# Designing a minibinder for a Planctomycetota cytoplasmic protein

The target is a cytoplasmic protein from Planctomycetota, or possibly one domain of it.

Target sequence: MAKYYVQSGNVRVVLEADDAEKAALWVVHKTMQQVIPVYEDDELSPEEKSEVSLLQGLMVLGNTIQVSEQGFDRLDALELDTFELMVHWNQLMIALDRLAAVLE

Starting binder: SELTKELMERLEELARRPDGESWPIDVMILLAEVADSIDPDDEEEKRIVKEIIRRLARQYPSFRRLLRRILRRFR

Every structure and every change in binding here is a computer prediction, not a laboratory measurement.

## D19N and M28Q

What's the verdict on D19N with M28Q? Unfavorable: predicted binding is weaker than for the parent, the best design so far. Binder loop position 19 makes no lasting target contact either way. M28, on the binder's helix 2, rests against target H29, L92 and L96, whereas glutamine only grazes that patch. A polar amide probably suits the leucines poorly, though neither swap is tested alone.

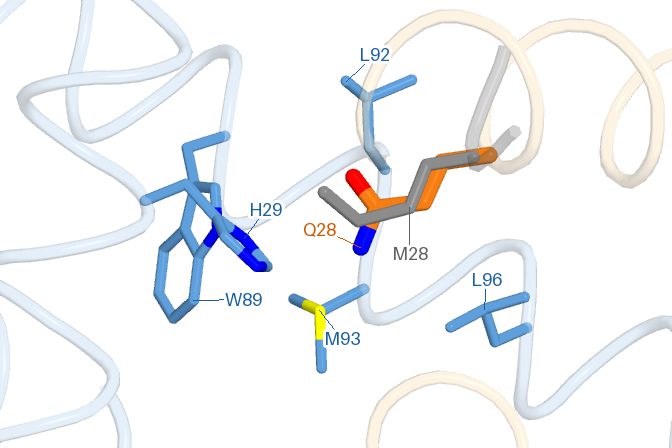
M28Q near target H29, W89, L92, M93 and L96, with the old side chain gray, the new one orange and target residues blue. The close-ups each come from a single predicted structure, whose polar contacts are dashed; some don't hold up in repeat predictions, and the text doesn't count them.

## I25F

What would you expect I25F to do to target engagement? Probably weaken it. On the binder's helix 2, I25 nestles against target L25, W26 and H29. Phenylalanine keeps L25 and reaches L92 but loses W26 and H29. Despite new packing elsewhere, the flat ring seems a poorer fit than branched isoleucine.

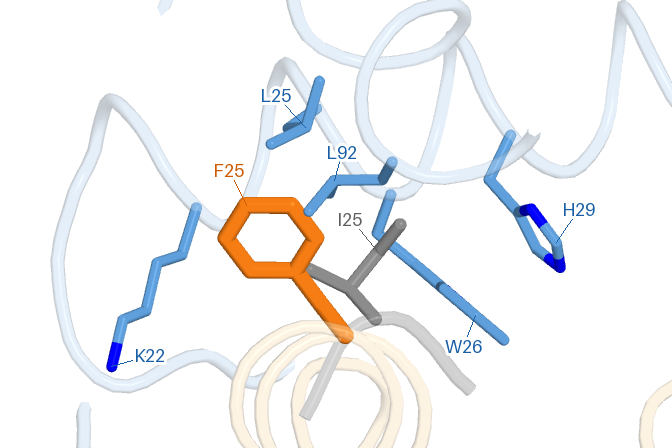
I25F with target K22, L25, W26, H29 and L92.

## V49W

Does V49W bind more tightly or more loosely than the parent? Neither; it is predicted to bind about as well. Valine and tryptophan both touch target L103 from the binder's helix 3, so the extra bulk finds no new partner.

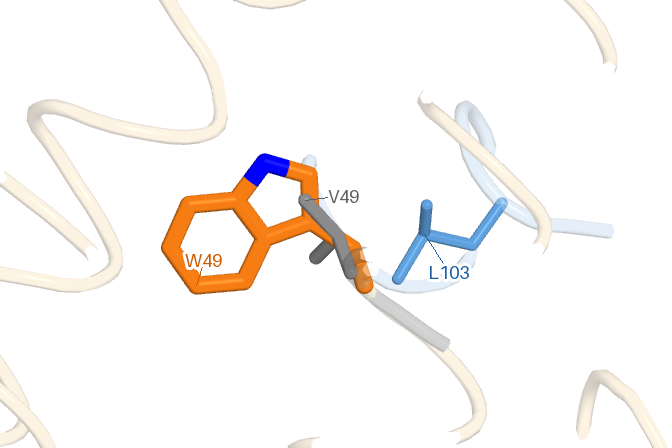
V49W beside target L103.

## I70L

Does the binder hold the target better with I70L? No, about the same in the model. I70, on the binder's helix 4, lies against target L96 and A100, and leucine adds L99. Either shape appears to satisfy this hydrophobic patch.

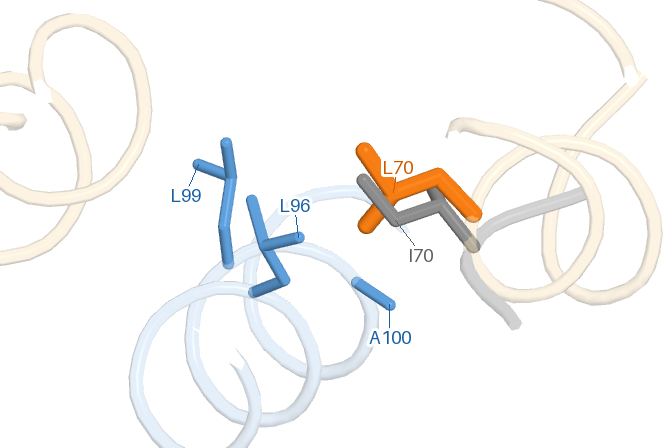
I70L with target L96, L99 and A100.

## A35V, I38D and F74Y

How do A35V, I38D and F74Y fare together? Very unfavorably: predicted binding is far weaker, with no reliable placement of the binder. In the parent, A35 meets target L99, loop residue I38 skims target V102 and L103, and F74 leans on L103. Adding bulk, a charge and a hydroxyl along this greasy stretch could each hurt, but their effects cannot be separated.

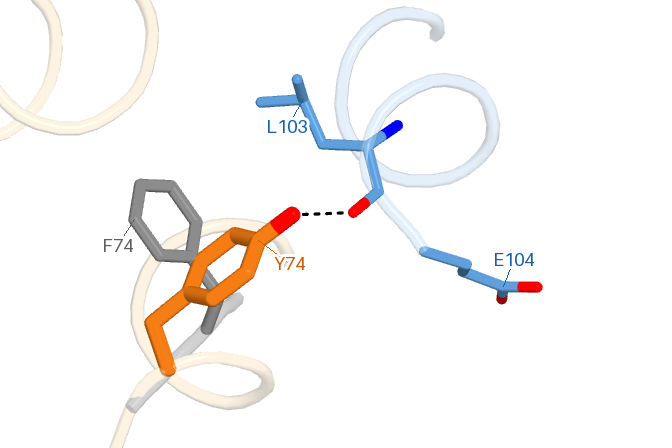
F74Y near target L103 and E104.

## I70F and F74I

What should follow from I70F with F74I? Probably no change in engagement. Binder F70 keeps target L96 and A100 and adds L99, while I74 keeps target L103 and adds A100. Moving the ring along helix 4 leaves both sites hydrophobic, which may be all they need. The step is not kept.

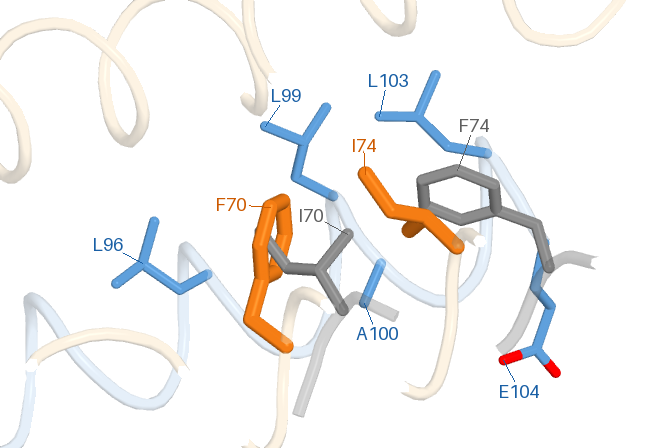
I70F and F74I with target L96, L99, A100, L103 and E104.

## E21V, I38F and K46L

Is binding tighter or looser with E21V, I38F and K46L? Far looser, by prediction, and the model settles on no trustworthy complex. The swaps remove the binder's acid beside target E16, enlarge its loop residue near target V102, and replace its lysine on target L103. With no new contacts to inspect, the cause stays open.

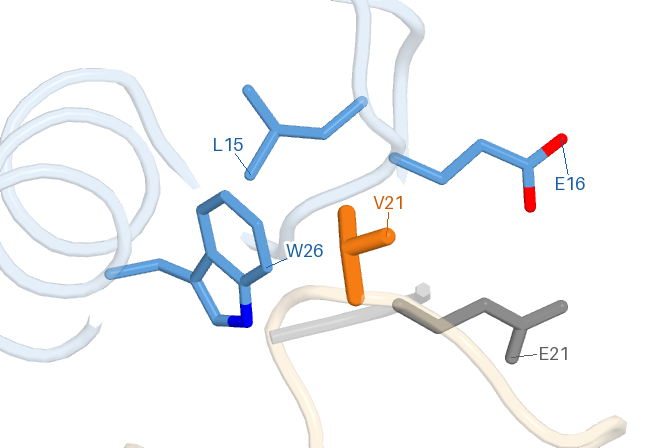
E21V near target L15, E16 and W26.

## R17E, E21I and K46M

Do R17E, E21I and K46M improve binding? No, computed binding is far worse, again without a dependable arrangement. Binder loop residue R17 only brushes target M1 in the parent, while E21 and K46 touch target E16 and L103. Both this step and the previous one strip the charge from 46, a possible but unproven cause.

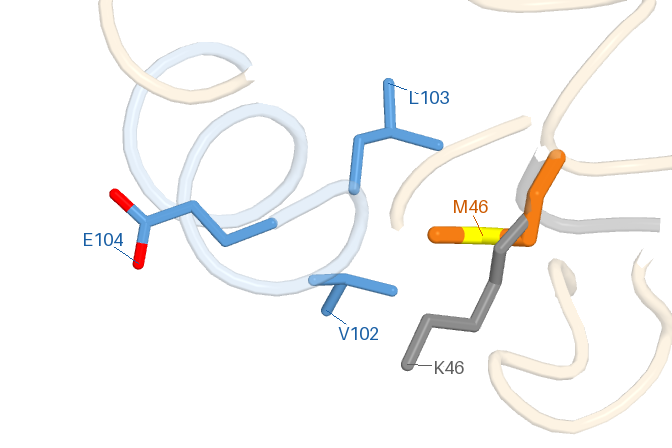
K46M near target V102, L103 and E104.

## K46R and L66T

What's the verdict on K46R with L66T? Neutral: predicted binding is essentially unchanged. Binder R46 stays on target L103 and adds hydrogen bonds to the backbone of V102, L103 and E104. On the binder's helix 4, T66 trades a faint touch of target H29 for packing on M93. These additions bring no net gain, so the starting design remains the parent.

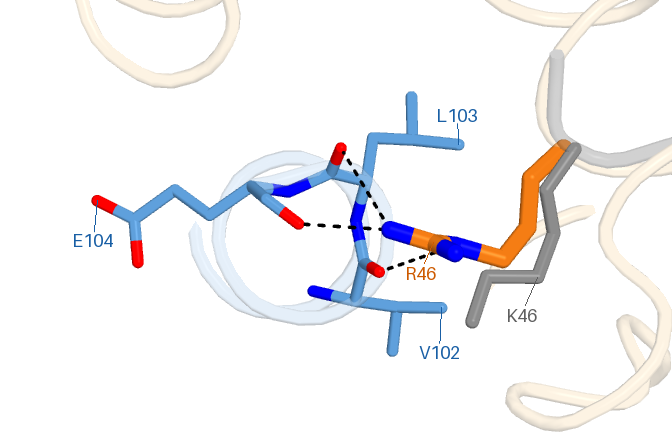
K46R with target V102, L103 and E104.

## E21V, I70L and F74I

What do E21V, I70L and F74I mean for engagement? It is probably stronger, and all three swaps carry forward. Binder E21 sits against target E16, acid beside acid; valine instead packs against target L15 and W26. Binder L70 touches A100 but no longer L96, and I74 stays on L103.

Trading repulsion for hydrophobic contact is a plausible explanation, since earlier steps with L70 or I74 are neutral. However, E21V is never isolated, and it also appears in a much poorer combination.

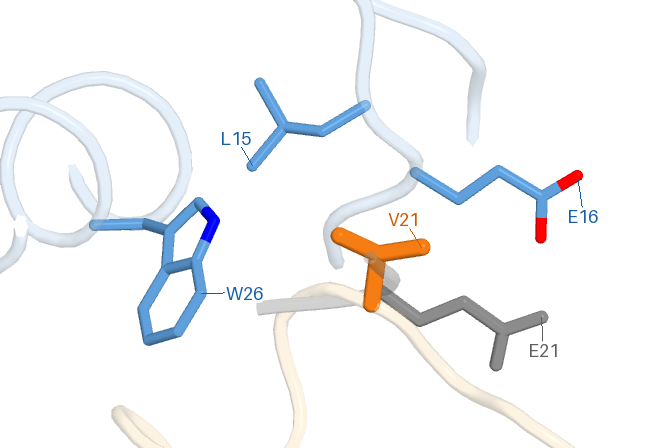
E21V with target L15, E16 and W26.

## P24V

Does P24V bind more tightly or more loosely than this new parent? More tightly, the model predicts, and the swap is kept. Proline and valine both touch target W26, so that contact does not explain the gain. Nearby, binder S22 leaves target E16 and A17 to pack against D18 and hydrogen-bond to its backbone. Removing the rigid proline may let the start of helix 2 settle differently.

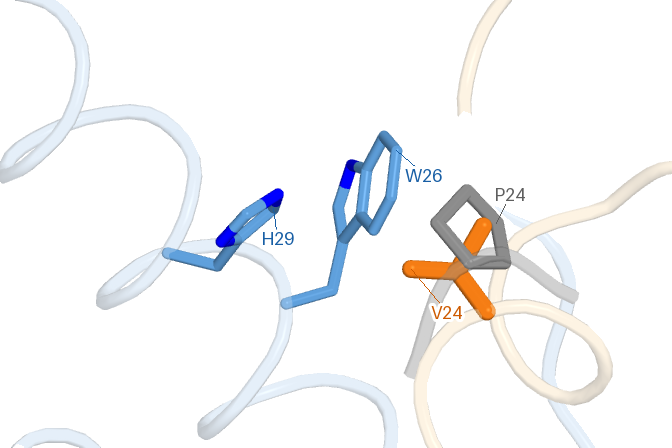
P24V with target W26 and H29.

## E9D, Q59D and R65Q

Is binding better with E9D, Q59D and R65Q? No, it is predicted to be worse. Binder positions 9 and 59, in helices 1 and 3, stay off the target. Binder Q65 removes a positive charge near target K30 and only skims Q33. The contacts do not explain the loss, though aspartate tends to destabilize helices.

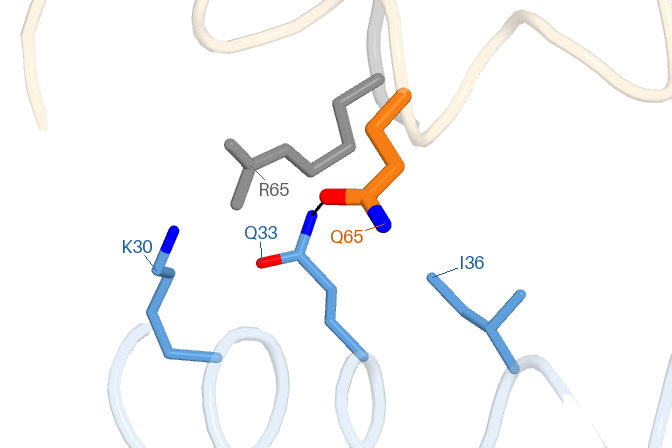
R65Q with target K30, Q33 and I36.

## G20S and K46R

Where do G20S and K46R leave the design? Worse off, with weaker predicted binding. Binder loop position 20 has no persistent target contact before or after. Binder R46 remains on target L103 and exchanges packing on V102 for a hydrogen bond to its backbone. Elsewhere, binder R73 loses a salt bridge to target D97.

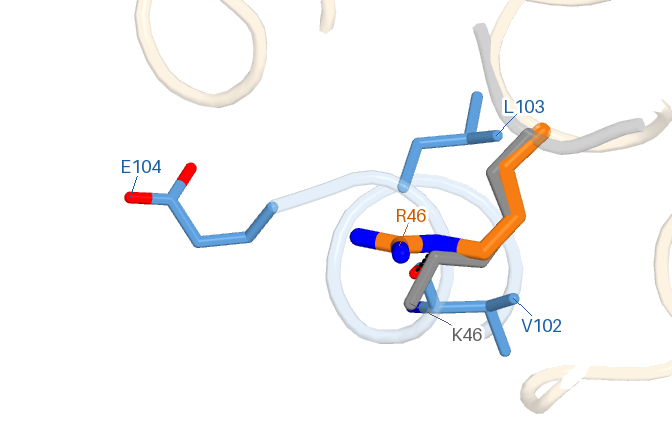
K46R beside target V102, L103 and E104.

## K46R

What would you predict for K46R alone? Probably no change in engagement, so lysine stays. The binder's arginine keeps the packing on target V102 and L103 and hydrogen-bonds to the backbone of V102 and E104. This points to G20S, alone or in combination, for the previous loss, perhaps because the loop needs glycine's flexibility.

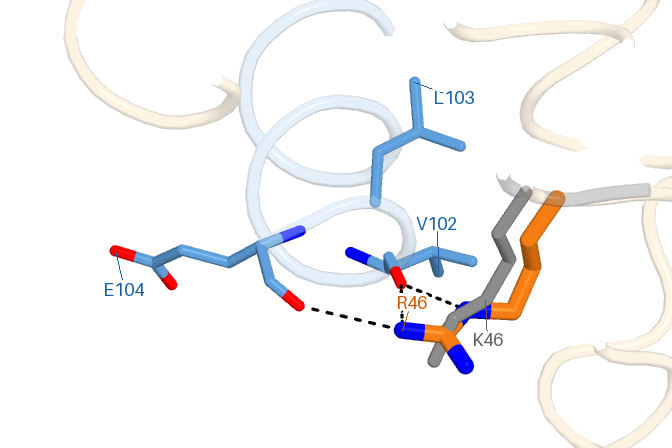
K46R alone, with target V102, L103 and E104.

## A35L and D36Q

Do A35L and D36Q tighten or loosen binding? They loosen it in the prediction. On the binder's helix 2, L35 spreads beyond target L99 to A95 and R98, but Q36 gives up aspartate's salt bridge to R98. The lost charge pair may outweigh the added packing, or leucine may crowd the site.

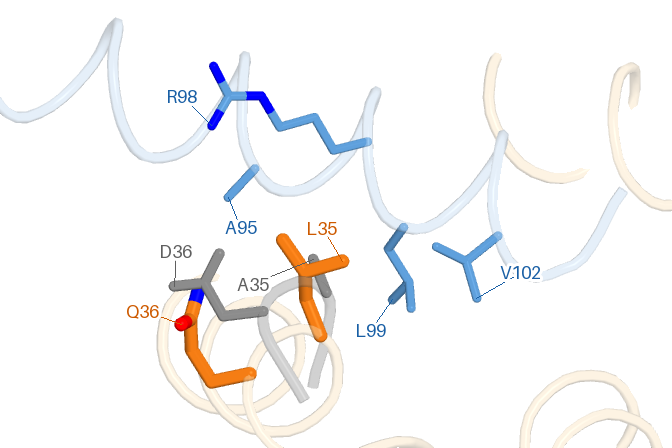
A35L and D36Q with target A95, R98, L99 and V102.

## R65T and L66S

Does the binder do better with R65T and L66S? Yes, predicted binding improves, and both swaps carry forward. In the parent, binder R65 is near the like-charged target K30, and L66 lies on target H29 and M93. Now both positions form backbone hydrogen bonds to target Q33, and S66 keeps H29. Binder M28 also gains packing on target L96.

Smaller side chains may let helix 4 approach Q33. Charge relief may not suffice, since the step containing R65Q also provides it yet fares worse.

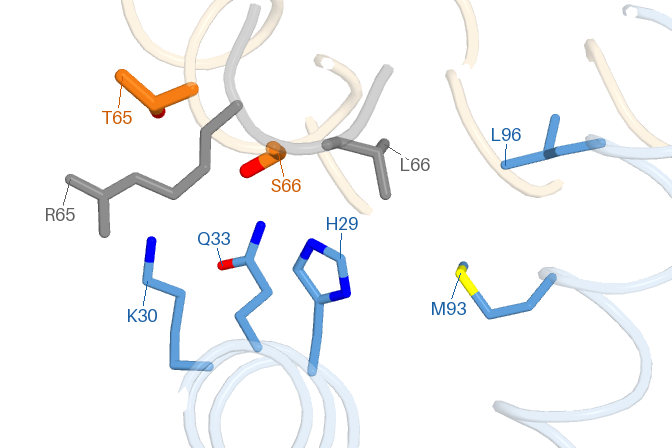
R65T and L66S with target H29, K30, Q33, M93 and L96.

## I53V and R69D

What's the verdict on I53V with R69D? Unfavorable, with weaker modelled binding. Binder V53, on helix 3, loses isoleucine's light touch on target L99 and L103. Binder D69 breaks arginine's salt bridge to target D97, and binder S22 lets go of target D18. The charge reversal is the likelier cause, though it is not tested separately.

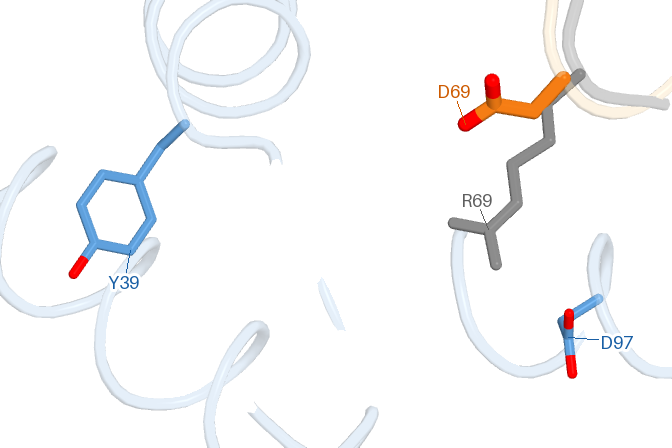
R69D with target Y39 and D97.

## I38K and K50E

How should I38K and K50E affect engagement? They probably weaken it greatly, as no credible bound structure emerges. In the parent, binder I38 lies against target L99 and V102, while K50 packs on target L103 and hydrogen-bonds to its backbone. Lysine brings charge to a hydrophobic patch, and glutamate cannot donate that hydrogen bond. Either could be responsible.

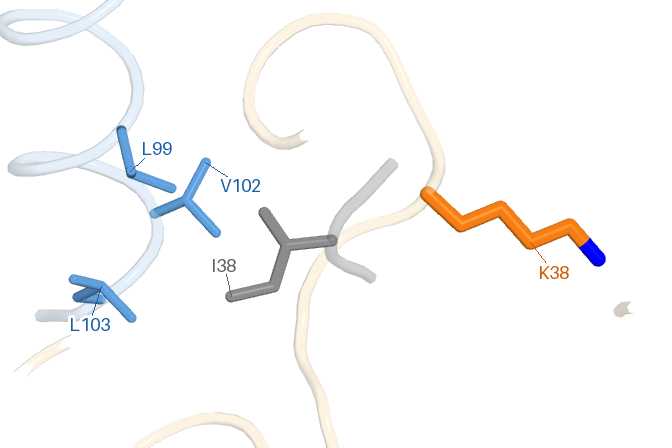
I38K near target L99, V102 and L103.

## The resulting design

The best design carries E21V, P24V, R65T, L66S, I70L and F74I. It is predicted to bind far better than the start, with a confidently modelled interface.

Final binder: SELTKELMERLEELARRPDGVSWVIDVMILLAEVADSIDPDDEEEKRIVKEIIRRLARQYPSFRTSLRRLLRRIR

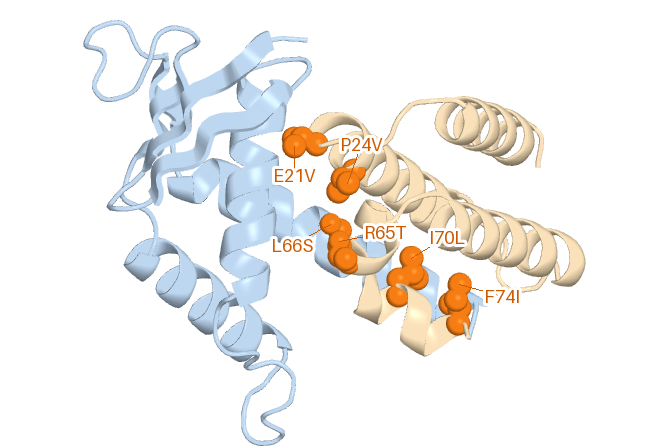
The final complex, with the target pale blue, the binder pale orange and side chains that differ from the start as orange spheres.

## What does this target want from a binder?

The predictions favor hydrophobic cover along the target helix from L92 to L103, supplied by binder M28, I29, L31, A35, I38, V49, L70 and I74. Positions 49, 70 and 74 tolerate other hydrophobic shapes, but extra bulk is not rewarded in itself. Around target W26, the best model uses branched hydrophobic residues at binder 21 and 25, with valine preferred to proline at 24.

At the edges, the favored design pairs binder D26 with target K22, D36 with R98, R69 with D97, and R73 with D97 and E104. It keeps lysine or arginine at binder 46 and lysine at 50 near the target's helix end, and small polar residues at 65 and 66 beside target Q33.

The predictions argue against a ring at binder 25. More tentatively, because the swaps come in groups, they discourage polar or charged residues at 28 and 38, replacing G20, and breaking the salt bridges to target D97 and R98.